# Antibody substitutions against a Herpetosiphon response regulator receiver protein

The surface covered by this antibody Fv lay across several helices and adjoining loops of a response regulator receiver protein from Herpetosiphon. Alanines, leucines and prolines made up much of it, interspersed with polar and charged residues.

Target sequence: MSTIVAYVPDLMFGVRVRDVLQQLGYQALVADSLAAAQQALAPDLALLIVDLRGETTATSALVKAAKALDPNLPVLAFGSHVDVERQKAAREAGCDKVVANSKFSSDLPGLIATLVRQPSAS

Starting design: VH: QVQLVQSGAEVKKPGSSVKVSCKASGYTSEVYLDSWVRQAPGQGLEYLGYIMPLIGYINYNEKFKGRVTITADKSTSTAYMELSSLRSEDTAVYYCARFFYDAARGFYFAVWGQGTMVTVSS VL: DVVMTQSPLSLPVTLGQPASISCRSSQSLVSRNGDNVLNWFQQRPGQSPRRLIYKASDRDSGVPDRFSGSGSGTDFTLKISRVEAEDVGVYYCMQRLTAPYTFGQGTKLEIK

The two are predicted to dock like this:
């Protein structure tokens, strides 16, 4: 069973995210703090999801650490569509995809299908 | 700007343990990992493991069968490597190296400690 | 584990002449972003290793232009355009794509 780690500080939304990931067949580690998300990082995760509402330096550090640990780990970030600087910072930190909150909420399964390819043994 | 200063040379008996320290000077907020590498006399370089202190993740080379313990103390900017159940073939210079990461360049900068000679003899 | 194989293991060179060192990995070193996660290190006699090249072709800070790296996937080359006396030492390639990170056997460069 492949594992997805998600940093989602909003507890109610975090439960929804966990439910969607579990319905898709993943082990979901949904953290409501950056410290918990950091502790969950490992090199063989299927995906890292990051809510950009956290402090920009800290969320950028989380993304950079994840990519430093595993250059092949896909990273999906989401946040306000009007916060251009946060979205730019996320891309600069190494996120593979950055989407608005509405796109994340409406199409998380599609985003995962795009980002999480069938693992290859190579 | 960043320098790594290692603890001094040690002479050990077979079966004992050695703990080598590696203290970083200079400030950095960048993402990095601290690697441990050894070099037996006249031989090549051999990876022991690394720690990424920001997230607490540790990787060990399985070749050492759990004899290596790597830790870090972020408050003192010091990494440690302990090798237990020492054998004569563990006689080597032990290096720490810090590798810095950003998304644009990957592991774009590396700094090495001066090395710590560990001699294992009866 | 990813096996890194260097050739030659010994490389005598005349001062001012070029040198070329080959490194082959047992599997591709290309990351998701398309980068080749391959380092080259130089170890002068009695000194700690010093990184010369990262991402197969990018020179580290302070590394002279006479050092260049090339290659992709599984085959990589370090070149020194004109060997100087200070270049004596052992050169190692290293992969950092997949832990445990692994080194080649080393290539000893000597002035003949």
């Amino acid at each position: 069973m492949s594992t997805i780690v998600a940093y989602v500080p909003d507890l109610m939304f975090g439960v929804r995210v966990r439910d969607v990931l579990q319905q898709l067949g993943y082990q979901a580690l949904v953290a409501d703090s950056l410290a918990a998300a950091q502790q969950a990082l490992a090199p063989d995760l299927a995906l890292l999801i990051v809510d950009l509402r956290g402090e920009t330096t800290a969320t950028s550090a989380l993304v950079k650490a994840a990519k430093a640990l595993d250059p092949n780990l896909p990273v999906l970030a989401f946040g306000s569509h009007v916060d251009v600087e946060r979205q730019k910072a996320a891309r600069e930190a190494g996120c593979d995809k950055v989407v608005a909150n509405s796109k994340f909420s409406s199409d998380l399964p599609g985003l995962i299908a795009t980002l999480v390819r069938q693992p290859s043994a190579s | 700007q960043v320098q790594l200063v290692q603890s001094g040379a040690e002479v050990k008996k077979p079966g004992s343990s050695v703990k080598v320290s590696c203290k970083a000077s200079g400030y950095t907020s960048e993402v990095y990992l601290d690697s441990w590498v050894r070099q037996a006399p006249g031989q090549g370089l051999e990876y022991l493991g690394y720690i990424m202190p920001l997230i607490g993740y540790i990787n060990y080379n399985e070749k050492f069968k759990g004899r290596v313990t790597i830790t870090a103390d972020k408050s003192t900017s010091t990494a440690y490597m302990e090798l237990s159940s020492l054998r004569s073939e563990d006689t080597a210079v032990y290096y720490c190296a810090r590798f810095f990461y950003d998304a644009a360049r990957g592991f774009y900068f590396a700094v090495w400690g001066q090395g710590t000679m560990v001699t294992v003899s009866s | 584990d990813v096996v890194m194989t260097q050739s030659p293991l010994s490389l005598p060179v005349t001062l001012g002449q070029p040198a070329s060192i080959s490194c082959r990995s047992s599997q591709s070193l290309v990351s998701r972003n398309g980068d080749n996660v391959l380092n080259w290190f130089q170890q002068r006699p009695g000194q700690s290793p010093r990184r010369l090249i990262y991402k197969a072709s990018d020179r580290d800070s302070g590394v002279p232009d006479r050092f260049s790296g090339s290659g992709s996937g599984t085959d990589f080359t370090l070149k020194i355009s004109r060997v100087e006396a200070e270049d004596v030492g052992v050169y190692y390639c290293m992969q950092r794509l997949t832990a445990p990170y692994t080194f080649g056997q080393g290539t000893k460069l000597e002035i003949k």

All structures and outcomes here were computed, with no affinity measured. Numbering runs sequentially along each chain rather than by an antibody scheme. Binder residues are labelled heavy or light, and all others belong to the target.

At the outset, CDR-H2 lay against target Gln38, Leu41 to Pro43 and the helix bearing Ala65, Ala68 and Leu69. CDR-H3 met the same helix and reached Ala93, while the light chain covered Pro71 and Asn72. Each step was made on the current lead, the best design up to that point.

## Step 1: heavy Ile55Trp

Heavy Ile55, in CDR-H2, rested against target Gln38 and Leu41. Substituting tryptophan left the antibody a weaker predicted binder, and the starting design remained the lead. The variant could not be placed reliably on the target, but the indole may have been too bulky for this spot.

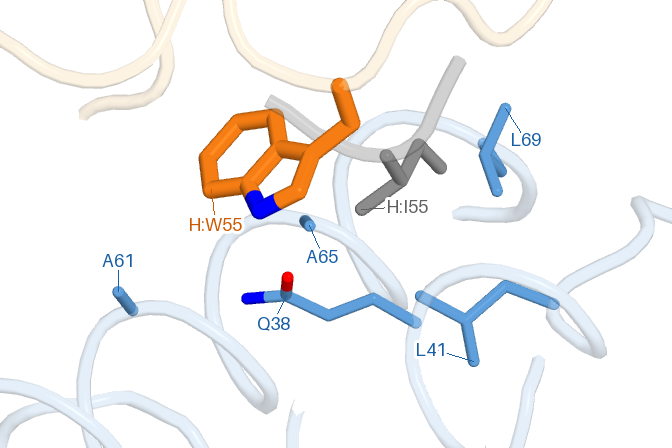
Heavy Ile55Trp is shown with the old side chain in gray, the new one in orange, and target residues including Gln38, Leu41 and Leu69 in blue. The close-ups each come from a single predicted structure, whose polar contacts are dashed; the text counts only contacts that most of the models share.

## Step 2: heavy Tyr50Ser/Tyr101Arg

Heavy Tyr50 in CDR-H2 touched target Leu69, and heavy Tyr101 in CDR-H3 lay across Lys64, Lys67 and Ala68. The pair weakened predicted affinity and was dropped. No dependable model of the complex emerged. Losing two aromatic rings and putting a positive charge near two lysines were both plausible costs, though neither substitution was tested alone.

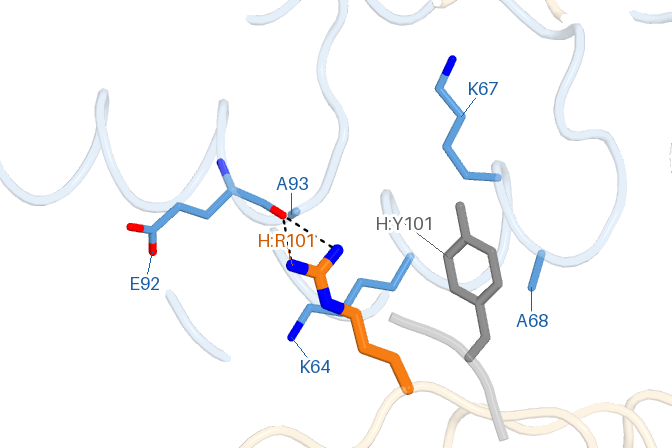
Heavy Tyr101Arg is shown near target Lys64, Lys67 and Ala68.

## Step 3: heavy Ala103Asn/light Asp58Asn

Heavy Ala103 in CDR-H3 touched target Ala93, whereas light Asp58 in CDR-L2 had no persistent contact. For this variant, predicted binding improved, and it became the current lead. Heavy Asn103 hydrogen-bonded to the backbone of Glu92 and lay against Ala93 and Gly94, while light Asn58 stayed clear of the target. The new contacts or the removal of a negative charge could have helped, and this step did not separate them.

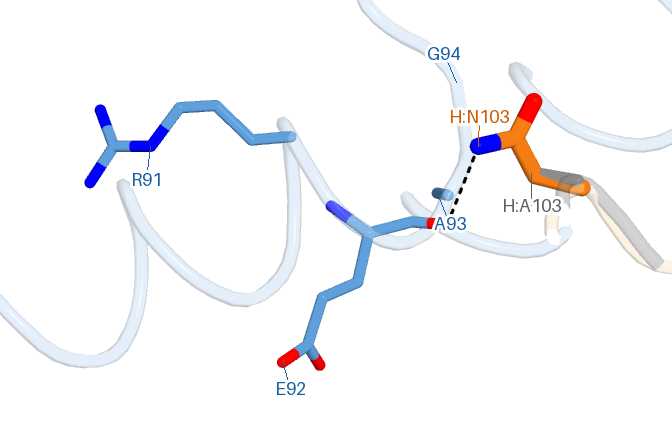
Heavy Ala103Asn appears beside target Arg91, Glu92, Ala93 and Gly94.

## Step 4: heavy Val31Ile

Heavy Val31, in CDR-H1, leaned on target Lys64. The isoleucine variant performed worse than the current lead in the predictions and was set aside. The Lys64 contact survived, but heavy Tyr101 lost its own contact with that lysine, and heavy Asn103 left Gly94 while gaining a hydrogen bond to the Ala93 backbone. The extra carbon may have nudged CDR-H3 out of position.

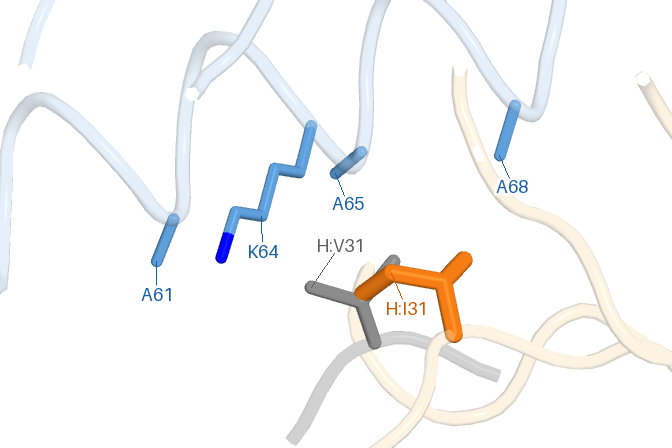
Heavy Val31Ile is drawn with target Ala61, Lys64, Ala65 and Ala68.

## Step 5: heavy Ile55Val

In the current lead, heavy Ile55 touched target Gln38, Leu41 and Leu69. Shortening it to valine gave an about equally good predicted binder, so isoleucine stayed. Valine reached only Gln38, which suggested that contact with the two leucines from this position contributed little.

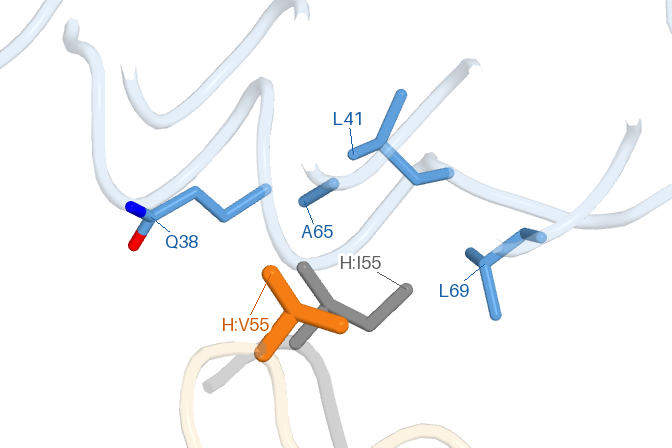
Heavy Ile55Val is shown with target Gln38, Leu41, Ala65 and Leu69.

## Step 6: heavy Tyr57His/light Val30Asn

Heavy Tyr57 in CDR-H2 covered target Ala42, Pro43 and Leu69, while light Val30 in CDR-L1 only grazed Asn72. Together the substitutions lowered computed affinity and were not kept. Heavy His57 retained Pro43 and Leu69 but missed Ala42, light Asn30 made no lasting contact, and light Arg32 lost its hydrogen bond to the Leu115 backbone. Either a smaller, more polar ring on a nonpolar patch or a disturbed CDR-L1 could have been responsible.

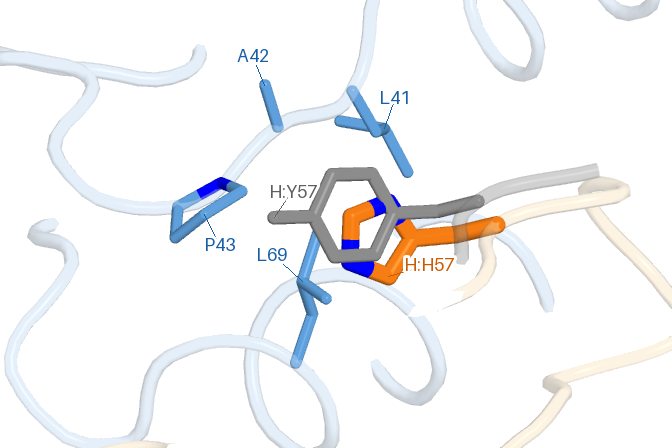
Heavy Tyr57His appears with target Leu41, Ala42, Pro43 and Leu69.

## Step 7: light Val37Tyr/Ala99Ser

Neither light Val37 in CDR-L1 nor light Ala99 in CDR-L3 consistently touched the target. With both replaced, predicted binding persisted essentially unchanged, and the lead stood. Light Tyr37 reached target Pro71, while light Ser99 remained out of contact. The added contact brought no evident net benefit.

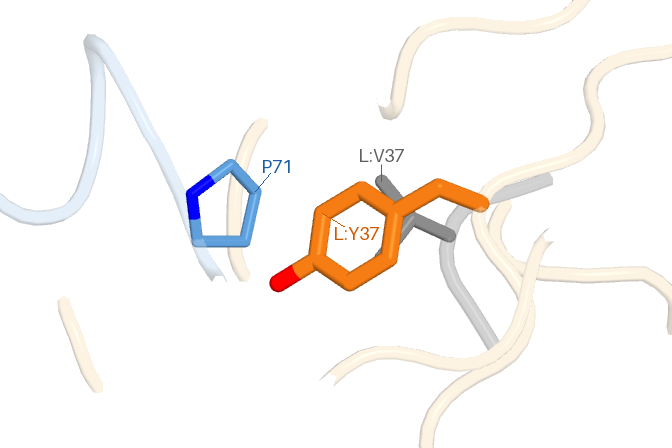
Light Val37Tyr is drawn beside target Pro71.

## Step 8: heavy Ile55Val/Tyr57Asn

Heavy Ile55 met target Gln38, Leu41 and Leu69, and heavy Tyr57 met Ala42, Pro43 and Leu69. The double variant was predicted to perform far worse than the current lead and was discarded. Its bound arrangement was uncertain. Because the valine alone had been neutral, the loss pointed to heavy Tyr57Asn, perhaps aggravated by shortening both residues. A small amide probably could not cover the nonpolar surface as the ring had.

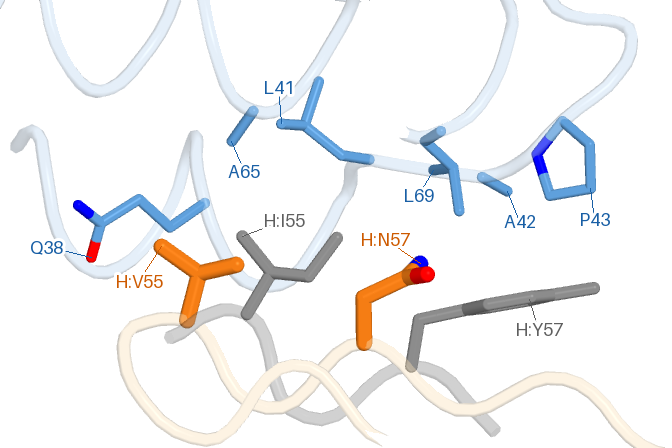
Heavy Ile55Val/Tyr57Asn is overlaid on the earlier design's pose, with target Gln38, Leu41, Ala42, Pro43 and Leu69.

## Step 9: heavy Leu54Asn

Heavy Leu54, in CDR-H2, made only glancing contact with target Gln38, Ala61 and Ala65. Asparagine left the antibody a far weaker predicted binder, so leucine was retained. No trustworthy pose was obtained, and such light contacts did not explain so large a loss. Leucine may have supported the loop's shape or sheltered the nonpolar surface beside it.

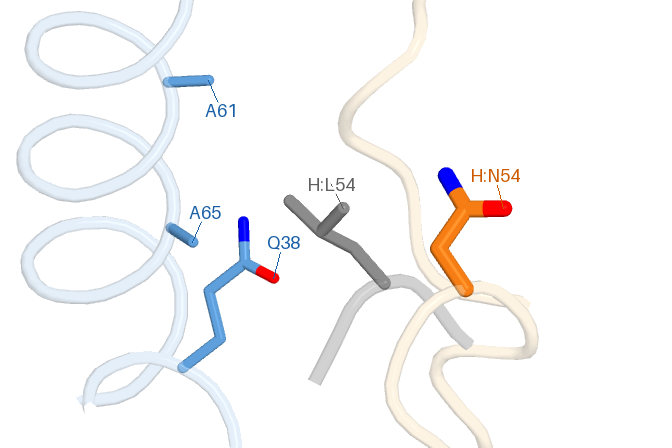
Heavy Leu54Asn is superimposed on the earlier design's pose near target Gln38, Ala61 and Ala65.

## Step 10: light Arg96Thr

Light Arg96, in CDR-L3, brushed target Ala68 and Pro71. Threonine improved predicted affinity and was carried forward alongside the substitutions from step 3. Light Thr96 had no regular contact with the target, so direct packing did not account for the gain. Removing a long, charged side chain from beside nonpolar residues may have eased crowding or the cost of shedding water.

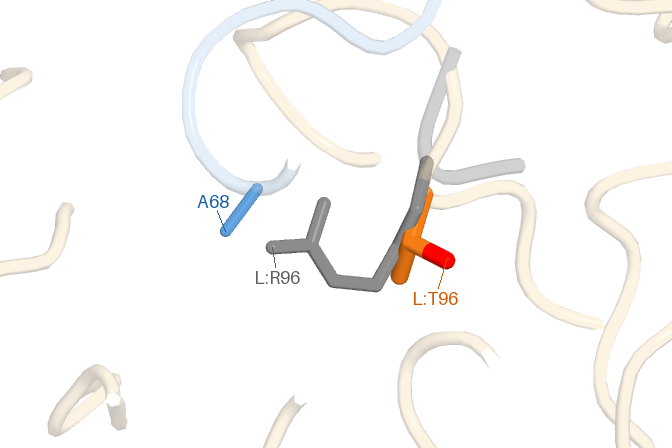
Light Arg96Thr is shown with target Ala68.

## Step 11: heavy Tyr57Ile/light Arg32Phe

Heavy Tyr57 now touched target Pro43 and Leu69. Light Arg32 in CDR-L1, though near the like charge of Lys67, formed a salt bridge with target Asp96 and lay against Asn72 and Pro74. It also hydrogen-bonded to the Leu115 backbone and, through its own backbone, to Asn72.

For the double variant, predicted binding deteriorated sharply, and the lead was unchanged. The complex could not be modelled with confidence. Phenylalanine could supply neither the salt bridge nor a side-chain hydrogen bond, but losing the heavy-chain tyrosine may also have mattered.

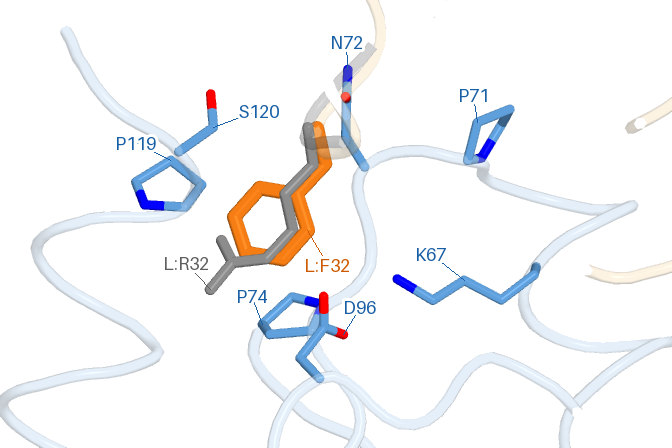
Light Arg32Phe is laid onto the earlier design's pose among target Lys67, Asn72, Pro74 and Asp96.

## Step 12: heavy Asn103Ala

Heavy Asn103 hydrogen-bonded to the target's Glu92 backbone and touched Ala93 and Gly94. The alanine variant performed on par with the current lead in the predictions, and asparagine stayed. Alanine kept only the Ala93 contact, so the hydrogen bond appeared dispensable in this background. That raised the possibility that light Asp58Asn had contributed in step 3, without establishing it.

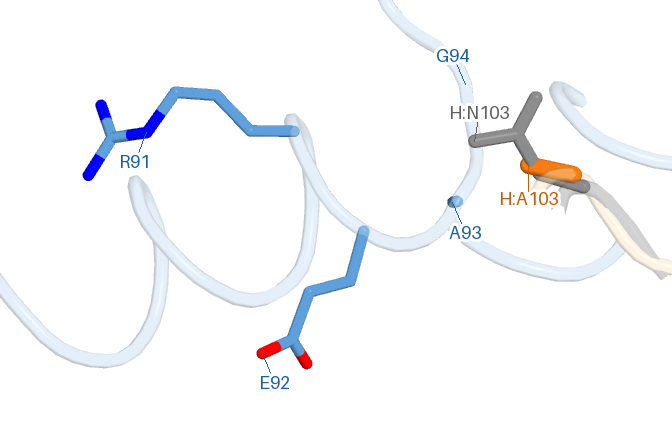
Heavy Asn103Ala is drawn against target Arg91 through Gly94.

## Step 13: heavy Asn103His

Histidine next replaced heavy Asn103, which still engaged target Glu92, Ala93 and Gly94. The substitution left a comparably good predicted binder and was not adopted. The ring lay against all three residues without the hydrogen bond, and heavy Val31 lost a contact with Ala61. The site seemed open enough to accept a larger side chain without rewarding it.

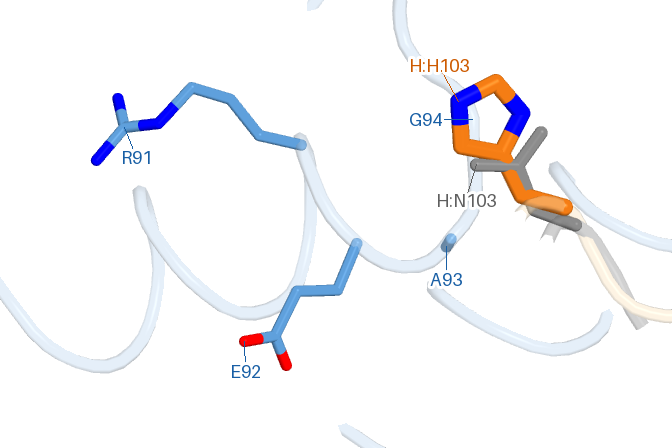
Heavy Asn103His appears next to target Arg91, Glu92, Ala93 and Gly94.

## Step 14: heavy Met52Asp/light Arg32Tyr

Heavy Met52 in CDR-H2 sat on target Ala65, Ala68 and Leu69, while light Arg32 held its polar links to Asn72, Asp96 and Leu115. The pair greatly weakened predicted affinity and was rejected. With no reliable pose, the reasons could only be inferred. Aspartate would have pressed a charge against a nonpolar helix face, and tyrosine would have forfeited the salt bridge.

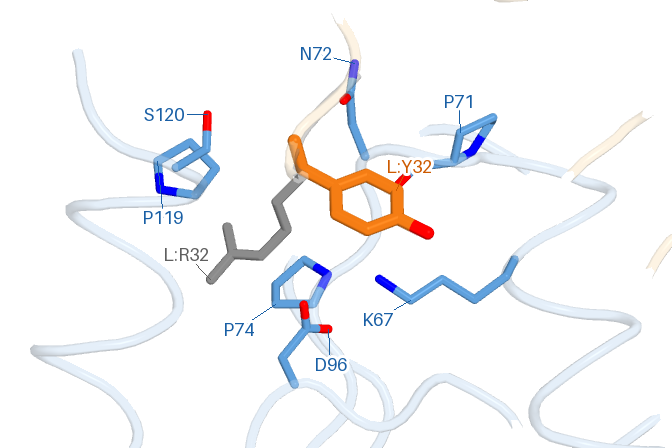
Light Arg32Tyr is overlaid on the earlier design's pose with target Lys67, Asn72, Pro74 and Asp96.

## Step 15: heavy Tyr50Leu/Ile55Val

Heavy Tyr50 only skimmed target Leu69 in this lead, and heavy Ile55 touched Gln38 and Leu41. For this variant, computed binding deteriorated, and neither substitution was kept. Heavy Leu50 made no stable contact and heavy Val55 reached only Gln38. Heavy Val31 and heavy Leu54 both lost Ala61, although light Ser31 gained Pro71. Valine had been neutral in an earlier lead, making the missing tyrosine the likelier cause, perhaps because its ring braced neighbouring loops.

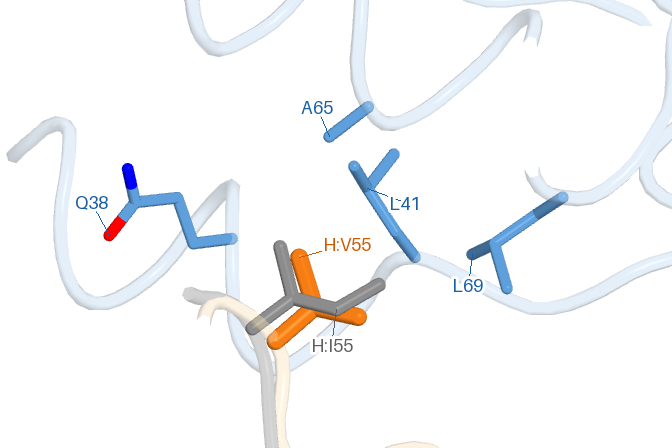
Heavy Ile55Val is drawn among target Gln38, Leu41, Ala65 and Leu69.

## Step 16: heavy Ile55Thr

Threonine replaced heavy Ile55 where it met target Gln38 and Leu41. The variant was predicted to perform better than the current lead and took its place. Heavy Thr55 kept both contacts, heavy Tyr57 regained Ala42, and heavy Leu54 lost Ala61. Since similarly sized valine had brought no gain earlier, the hydroxyl may have suited the partly polar surroundings of Gln38, although no hydrogen bond to the target was seen.

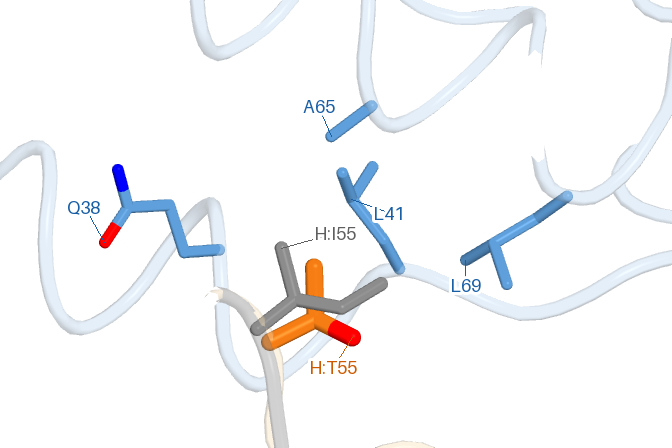
Heavy Ile55Thr is shown beside target Gln38, Leu41, Ala65 and Leu69.

## Step 17: heavy Asn103Ser

Heavy Asn103 retained its hydrogen bond to the target's Glu92 backbone and its contacts with Ala93 and Gly94. Serine left predicted affinity about as it was and was not carried forward. It touched Ala93 and hydrogen-bonded to that residue's backbone instead, again suggesting a tolerant position.

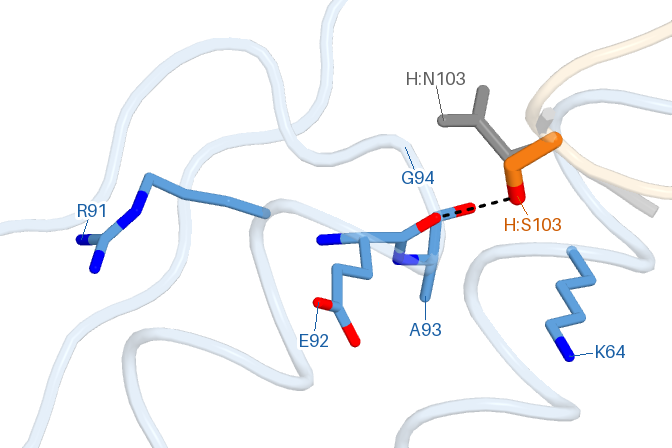
Heavy Asn103Ser appears with target Arg91 through Gly94.

## The resulting design: heavy Ile55Thr/Ala103Asn and light Asp58Asn/Arg96Thr

The best design overall was the lead from step 16. It ranked far above the start in the predictions, and its interface was modelled with confidence.

Final sequence: VH: QVQLVQSGAEVKKPGSSVKVSCKASGYTSEVYLDSWVRQAPGQGLEYLGYIMPLTGYINYNEKFKGRVTITADKSTSTAYMELSSLRSEDTAVYYCARFFYDNARGFYFAVWGQGTMVTVSS VL: DVVMTQSPLSLPVTLGQPASISCRSSQSLVSRNGDNVLNWFQQRPGQSPRRLIYKASNRDSGVPDRFSGSGSGTDFTLKISRVEAEDVGVYYCMQTLTAPYTFGQGTKLEIK

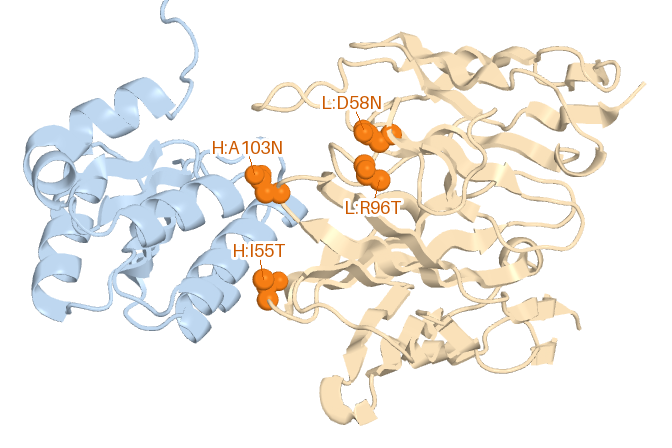
The whole final complex is shown with the target in pale blue, the binder in pale orange and the side chains that differ from the start as orange spheres.

## What the predictions favored

The predictions favored nonpolar and aromatic cover for the target's helical face. Heavy Met52 lay over Ala65, Ala68 and Leu69, heavy Tyr57 over Ala42, Pro43 and Leu69, and heavy Tyr101 along Lys64, Lys67 and Ala68, with heavy Tyr50 and heavy Leu54 alongside. Every variant that replaced one of these fared worse, though only heavy Leu54 was changed alone. Heavy Phe107 on Ala68 and light Leu97 on Pro71 were never varied.

Near target Asp96, the models favored keeping light Arg32 with its salt bridge and hydrogen bonds, although both aromatic replacements came with a second substitution. Small branched side chains suited three other positions: threonine at heavy 55, threonine rather than arginine at light 96, and valine rather than isoleucine at heavy 31. Heavy 103 accepted alanine, serine, asparagine and histidine about equally, while the separate value of light Asn58 remained unresolved.

The changes to avoid, on these predictions, were added bulk at heavy 31 or heavy 55, loss of the interface tyrosines, and charged or small polar residues over the target's alanine and leucine patch. Sparse contact was a poor guide to which residues could safely change, since replacing heavy Leu54 cost a great deal while replacing light Arg96 helped.